Substitutions in a minibinder against a clostridial nucleotidyltransferase domain protein

The target is a nucleotidyltransferase domain protein from Clostridia.

Target sequence: MDSRNVIRNIAEKYNLQSVGIFGSRSRGDNREDSDYDIFVIGSLSLDEELKLESELENLLNDNVDVVKINENTDKLLLKNIVNDAEVIYSKNNAFENLYKFIERFFIENSDFIHRRETDLID

Starting binder sequence: MSEELYEKLMTKYVYLSSDIIAPDAAYAIEAGNLALFDEFVQGWYEEFERELEADTEVPEDMKRELREVFKDIVRKMRERVRRRIEKANQ

Modelled complex:
Amino acid sequence: MDSRNVIRNIAEKYNLQSVGIFGSRSRGDNREDSDYDIFVIGSLSLDEELKLESELENLLNDNVDVVKINENTDKLLLKNIVNDAEVIYSKNNAFENLYKFIERFFIENSDFIHRRETDLID
Amino acid sequence: MSEELYEKLMTKYVYLSSDIIAPDAAYAIEAGNLALFDEFVQGWYEEFERELEADTEVPEDMKRELREVFKDIVRKMRERVRRRIEKANQ
């Protein structure tokens, strides 16, 4: 796939641990004005993110939004991204480890949420 | 124009534009100030134009193409800056 090869090559240029597509493009909701939603795992400063986005927009000829994700990312956002993800590559299990992290996070915190609701009722 | 020269010029001017624009765009986003980005654009264009006009290796039709590429990069980055500022306000 030409777009996936473009994304792979650019992500490798920045030595990213993982990159993929999520959102409407991953689900096949392909309107002409749809953005590419791209997640990345790795070290990027804000200016590197903007440079990465700009390079991808030029090569894909479309709008691109890059989201850097890690264990500190908002947990509902992270869950949504990993559940919709089309992973282009993942080095050293970077994506897989983050997927396992967020699954475990919601399992472990479901008891806390349940206990809070019980306390409030009582 | 040789294929080698074309690639050299596109690498030099397209890459230089990205290297200059992204740090200042990041600064404007952190300040939450799109008008500040517009001020940076004037400075970038003046420097870009100065360098391009001084470059005797660049044919005039290629200068026109590079100006259009520069303007397109700025326009796309401005939209990205605008969106990032709006998202931060949500």

Nothing here is measured: all structures and all effects on binding are computed predictions.

Trial 1. If A22→D, K76→N and R80→Y are introduced into the binder, binding is predicted to weaken sharply, and no reliable complex emerges. In the parent sequence, A22 in helix 1 lies against target D47 and K51, K76 in helix 3 grazes E57 and N58, and R80 forms salt bridges with E53 and E57. Tyrosine cannot replace those bridges, and aspartate may be repelled by D47, but the effects are not separated.

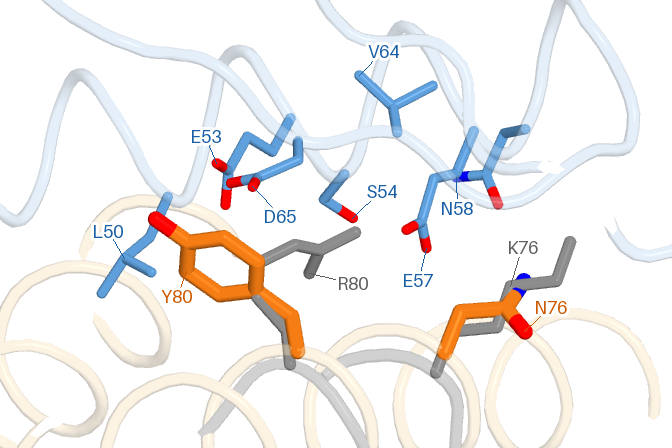
R80→Y and K76→N laid onto the parent pose near target E53, E57 and N58, with old side chains gray, new ones orange and target residues blue. Dashes in these pictures mark polar contacts in a single prediction; the text follows the consensus of the predictions, so the two can differ.

Trial 2. If the binder undergoes A22→Y, its complex is expected to form about as readily. The ring keeps contact with target D47 and K51, reaches L50 and S54, and hydrogen bonds to S54, while binder S18 loses its packing on K51. Gain and loss may cancel. The parent sequence stays.

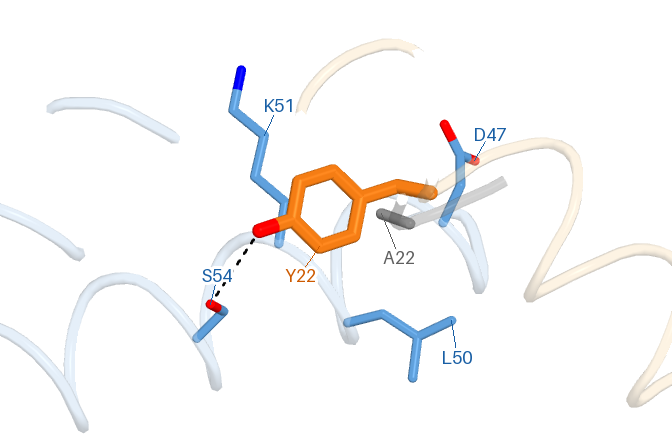
A22→Y with target D47, L50, K51 and S54.

Trial 3. Swapping in P23→R, A26→W and K76→Y leaves a much weaker predicted binder, with no dependable pose. Binder P23 and K76 only brush the target, whereas A26 in helix 1 rests on target L46 and D47. Tryptophan may crowd that spot, though the other substitutions could also be responsible.

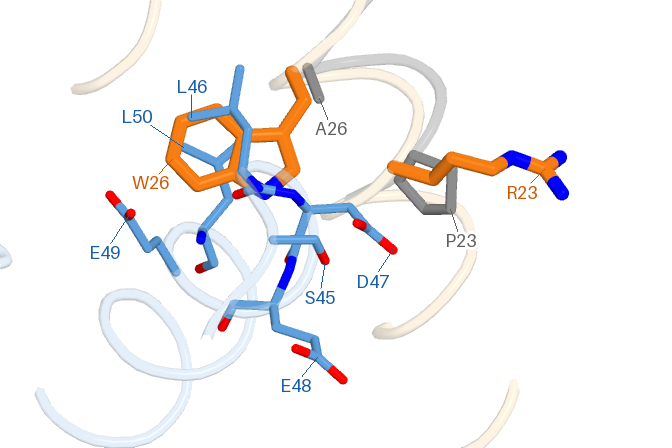
A26→W and P23→R laid onto the parent pose near target L46, D47 and L50.

Trial 4. With A22→W and I29→K, the modelled hold on the target tightens. Binder W22 adds target L50 to the D47 and K51 contacts of alanine, and K29 trades packing on L46 and L50 for a salt bridge with D47. The pose shifts: binder E7 and M10 now meet target M1 and V14 meets L59, while S18 leaves K51 and A26 leaves L46 and D47. The broad indole plausibly suits the leucine and the lysine's hydrocarbon stem, but neither substitution can take sole credit. This becomes the parent sequence.

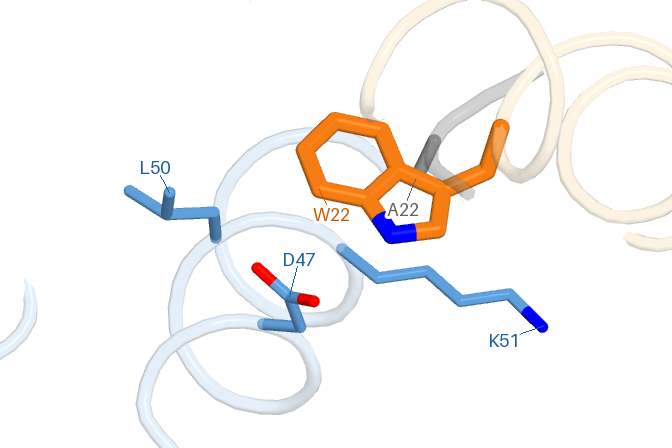
A22→W with target D47, L50 and K51, the old binder laid onto the new pose.

Trial 5. The binder bearing A28→I, K29→I and F48→Y is predicted to stick better than the parent sequence. None of the new residues, at 28 and 29 in helix 1 and 48 in helix 2, touches the target steadily, and restoring isoleucine at 29 removes the salt bridge to target D47. The contacts do not explain the gain, though that bridge is evidently dispensable here. All three substitutions are carried forward.

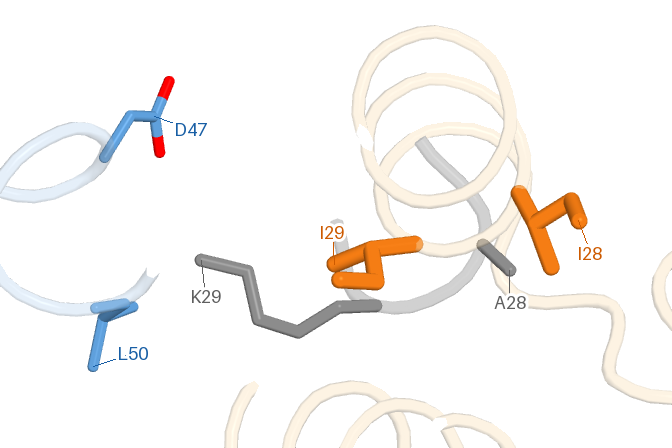
K29→I and A28→I with target D47 and L50.

Trial 6. If Y15→W, D19→G and R80→H are introduced, predicted binding falls steeply and the binder finds no settled position. In helix 1, binder Y15 packs against target I10, K13, E55 and L59, and D19 pairs with K51. Tryptophan may be too wide for its site, glycine drops a charge and can loosen a helix, and the shorter, mostly neutral histidine is a poor stand-in for R80 against target E53 and E57.

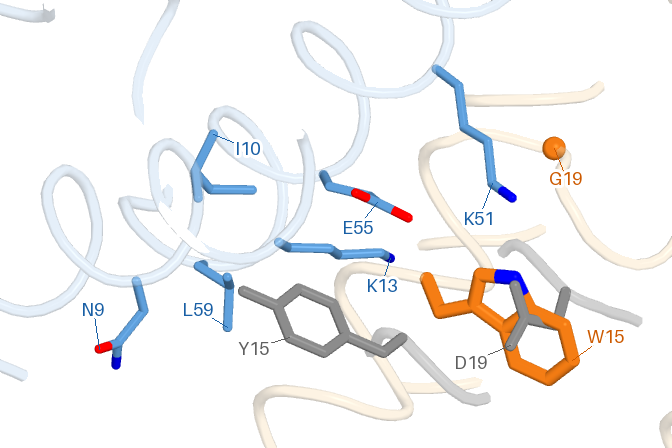
Y15→W and D19→G laid onto the parent pose near target I10, K13, K51, E55 and L59.

Trial 7. If the binder undergoes D19→A and K76→E, the complex is expected to form far less readily, and no trustworthy pose is found. Alanine cannot keep the salt bridge to target K51. Binder K76 hydrogen bonds to target N58 in this parent sequence, and glutamate would bring negative charge near E57. Either change could be costly.

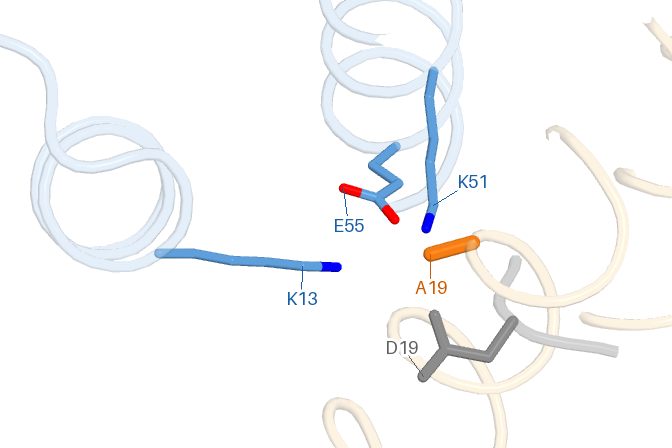
D19→A laid onto the parent pose near target K13, K51 and E55.

Trial 8. Swapping in S18→T and R80→W gives a much weaker binder in the prediction. T18 in helix 1 still packs against target K51 and E55 but lacks serine's hydrogen bond to E55. W80 lies on L50 and S54, without arginine's salt bridges to E53 and E57. Binder K76 moves its hydrogen bond from target N58 to N61, and binder R83 picks up E57. The new contacts apparently do not make up for the lost polar ones.

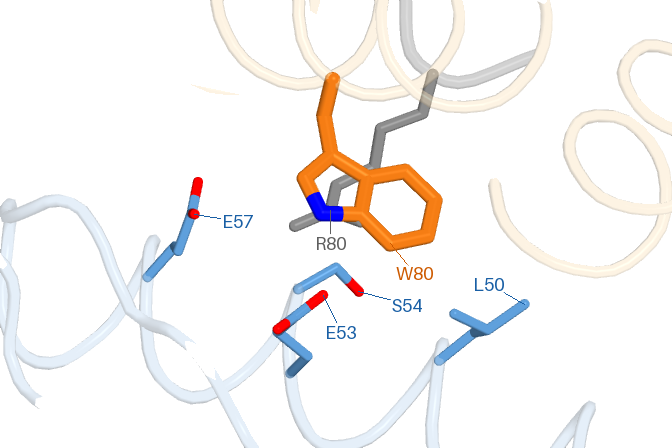
R80→W with target L50, E53, S54 and E57.

Trial 9. With E7→Q, V14→A and S18→F, the computed hold loosens greatly, leaving no clear pose. Along helix 1, binder E7 packs on target M1, V14 on N58 and L59, and S18 hydrogen bonds to E55. Glutamine removes a charge, alanine offers less nonpolar surface, and phenylalanine replaces a small hydrogen bond donor with a bulky ring. Their shares in the loss are unknown.

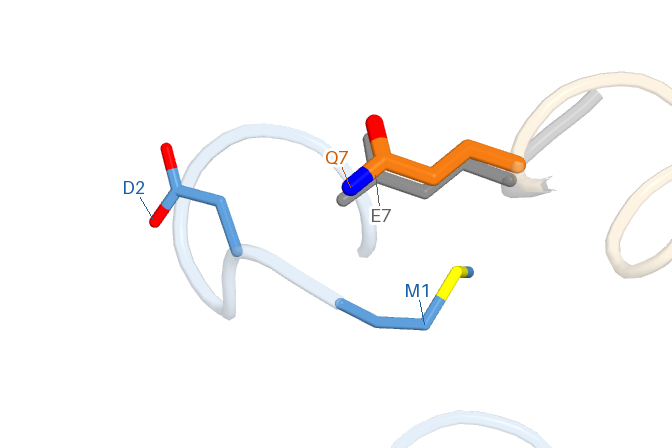
E7→Q laid onto the parent pose near target M1 and D2.

Trial 10. The binder bearing D19→S is expected to stick less well than the parent sequence. The salt bridge to target K51 disappears and serine makes no steady contact, although binder W22 gains packing on target S54. Because this substitution comes alone, it suggests that the negative charge at 19 matters.

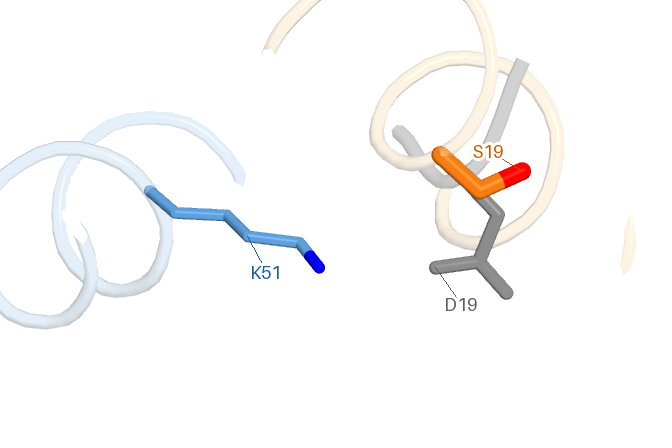
D19→S with target K51.

Trial 11. If W22→N is introduced, binding is predicted to weaken drastically, with no convincing complex. Binder W22 covers target L50 and K51, and a short polar amide probably cannot replace that nonpolar surface. Alanine supported the starting pose, so the need for a large ring may belong to the shifted one.

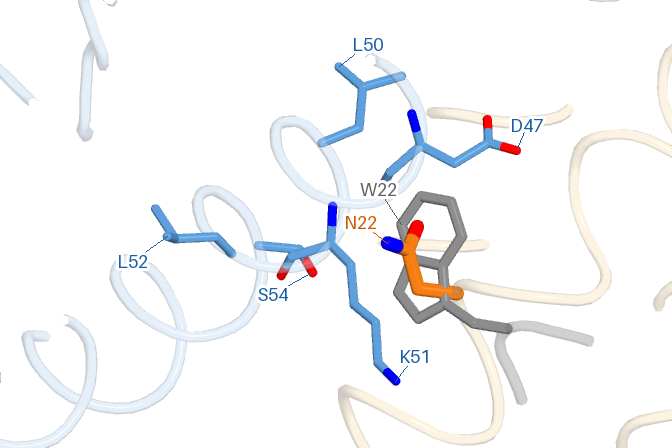
W22→N laid onto the parent pose near target D47, L50, K51 and S54.

Trial 12. If the binder undergoes D19→P and I73→K, the modelled complex forms much less readily and its geometry is uncertain. Proline removes the bridge to target K51 and tends to break a helix. Binder I73 in helix 3 packs against target N58, and lysine substitutes a flexible, charged chain for that compact one. Both changes may contribute.

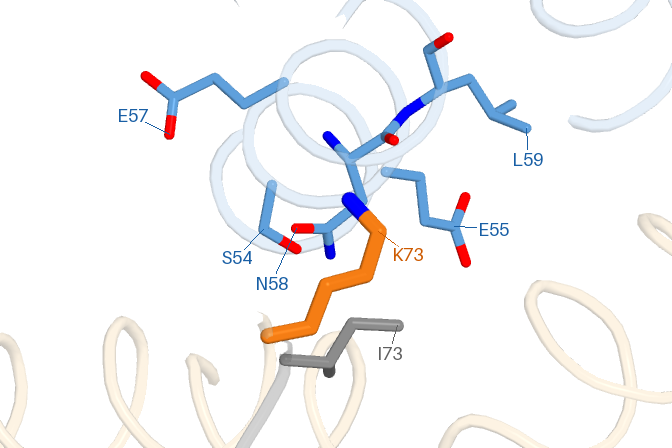
I73→K laid onto the parent pose near target E55, E57, N58 and L59.

Trial 13. Swapping in Y15→V, D19→F and K76→R leaves a far weaker predicted binder that cannot be placed reliably. Valine is probably too short to span target I10, K13, E55 and L59 as tyrosine does, and phenylalanine cannot form a salt bridge with K51. Arginine keeps the charge at binder position 76, but whether it keeps the hydrogen bond to target N58 is unknown.

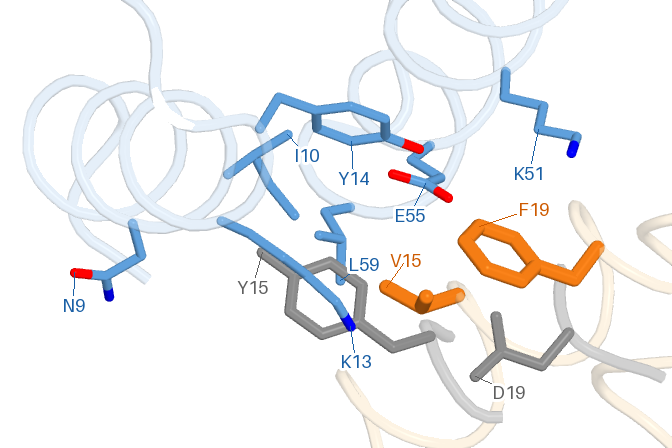
Y15→V and D19→F with target I10, K13, K51, E55 and L59.

Trial 14. With Y15→R, the predicted hold loosens severely and no firm pose remains. Arginine could in principle pair with target E55, but it would also bring positive charge beside K13 and the nonpolar I10 and L59. The site appears to prefer the flat, uncharged ring it loses.

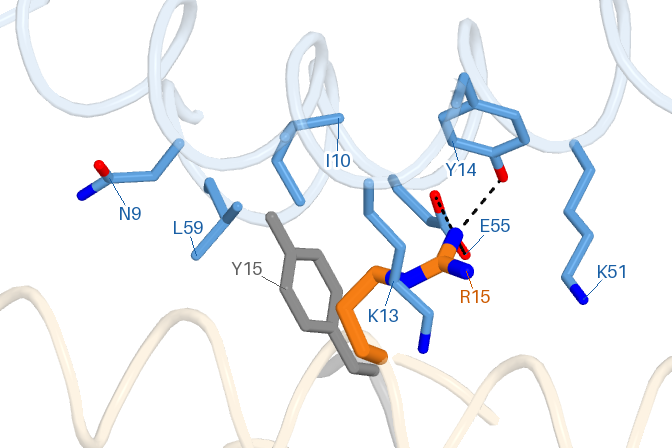
Y15→R with target I10, K13, E55 and L59.

Trial 15. The binder bearing V14→T and I73→V is predicted to stick far worse than the parent sequence, without a reliable pose. Both binder positions pack against target N58, and V14 also meets L59. Threonine swaps a methyl for a hydroxyl, and valine is one carbon shorter than isoleucine. So large a loss from such small changes suggests that at least one position needs a close nonpolar fit.

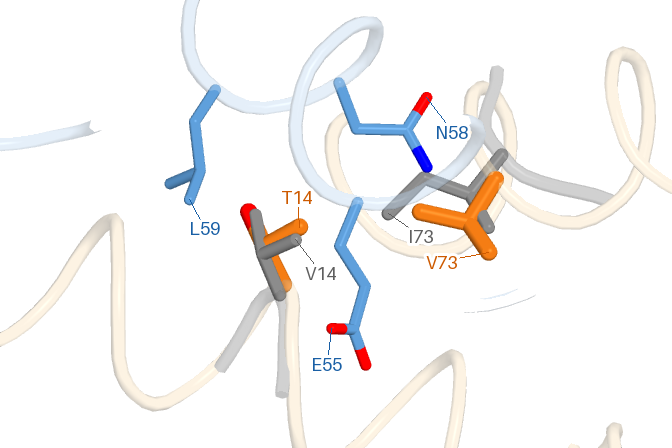
V14→T and I73→V laid onto the parent pose near target E55, N58 and L59.

Trial 16. If V14→A, M77→L and R84→I are introduced, binding is expected to drop sharply, and the binder has no well-defined placement. Alanine shortens the side chain facing target N58 and L59. In helix 3, binder M77 only grazes target S54 and R84 packs on L50. Lost packing at 14 would fit trials 9 and 15, but that position is never changed alone.

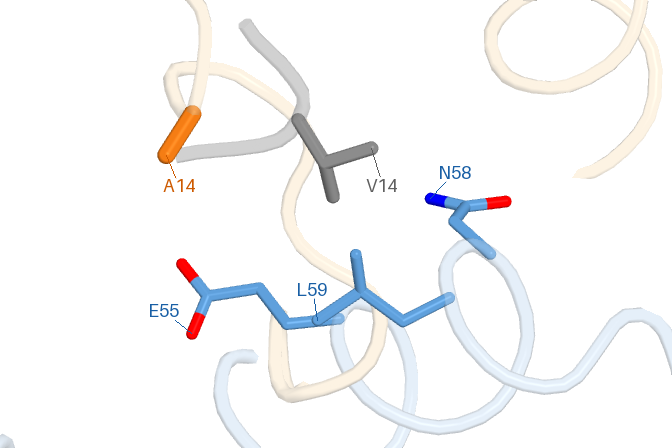
V14→A laid onto the parent pose near target E55, N58 and L59.

Trial 17. If the binder undergoes E7→P and M10→E, the complex is computed to form far less readily, with no stable arrangement. Binder E7 packs on target M1, in a loop at the start of the chain, and M10 lightly touches M1 and L59. Proline may distort helix 1, and glutamate would put a charge among nonpolar side chains.

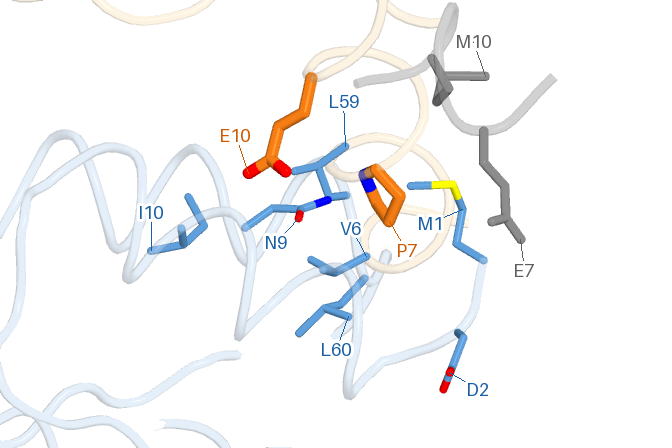
M10→E and E7→P laid onto the parent pose near target M1, D2 and L59.

Trial 18. Swapping in M10→L and R80→N is predicted to leave a much weaker binder, and the pose is unresolved. Leucine keeps the nonpolar character of binder M10 near target M1 and L59, while asparagine lacks the reach and charge that let R80 pair with E53 and E57. Position 80 is the likelier cause, though it is not isolated.

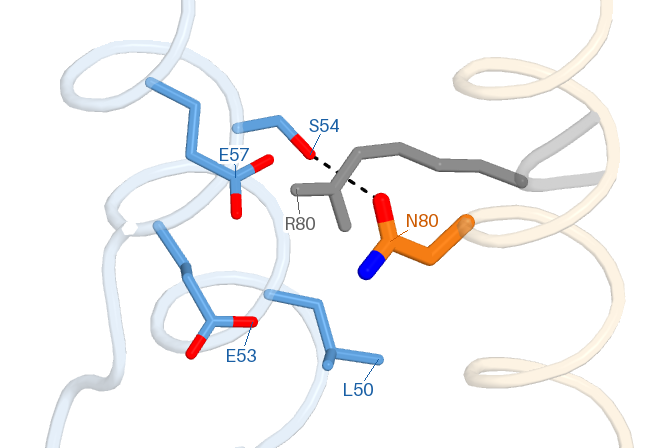
R80→N laid onto the parent pose near target L50, E53, S54 and E57.

Trial 19. With Y15→F, the modelled hold on the target tightens. The ring keeps target I10, K13 and E55, gains N9 and leaves L59. Binder E7 adds a hydrogen bond to the backbone of target D2, T11 packs on N9, and D19 gains a salt bridge with K13, while V14 loses N58. Removing the hydroxyl may let the ring seat better and bring helix 1 toward target N9 and K13. This substitution is carried forward.

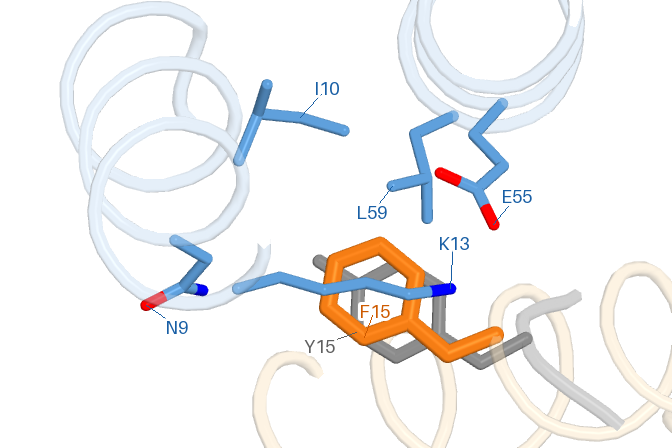
Y15→F with target N9, I10, K13, E55 and L59.

The best design is that of trial 19, carrying Y15→F, A22→W, A28→I and F48→Y relative to the start. It is predicted to bind far better than the starting binder, and its interface is modelled with confidence.

Final binder sequence: MSEELYEKLMTKYVFLSSDIIWPDAAYIIEAGNLALFDEFVQGWYEEYERELEADTEVPEDMKRELREVFKDIVRKMRERVRRRIEKANQ

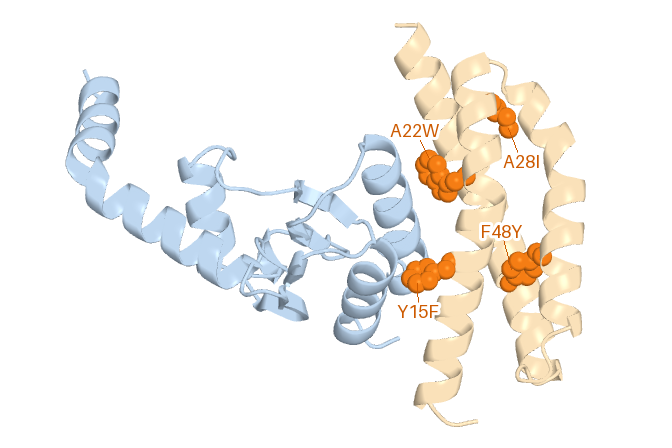
The whole final complex, with the target pale blue, the binder pale orange and side chains that differ from the start as orange spheres.

Against this target, the predictions favor an interface carried mainly by binder helix 1. Position 15 does best with phenylalanine against target N9, I10, K13 and E55, and position 22 with tryptophan over L50 and K51. Position 19 favors aspartate, which pairs with target K13 and K51 despite the like charge of E55 nearby. Single substitutions support these three choices.

The other preferences are less certain, resting on contacts and combined substitutions. They are a small hydrogen bond donor at binder 18 for target E55, nonpolar side chains at 10 and 14 for M1 and L59, and glutamate at 7 for M1 and the D2 backbone. Helix 3 contributes isoleucine at 73 and lysine at 76 against target N58, and arginine at 80 against S54 and E57.

The predictions disfavor arginine at binder 15, a short polar residue at 22 and loss of the charge at 19. Every variant that replaces R80, alters V14 or adds proline to helix 1 also fares much worse, though always alongside other changes. New contacts alone, as with tyrosine at 22, do not guarantee stronger predicted binding.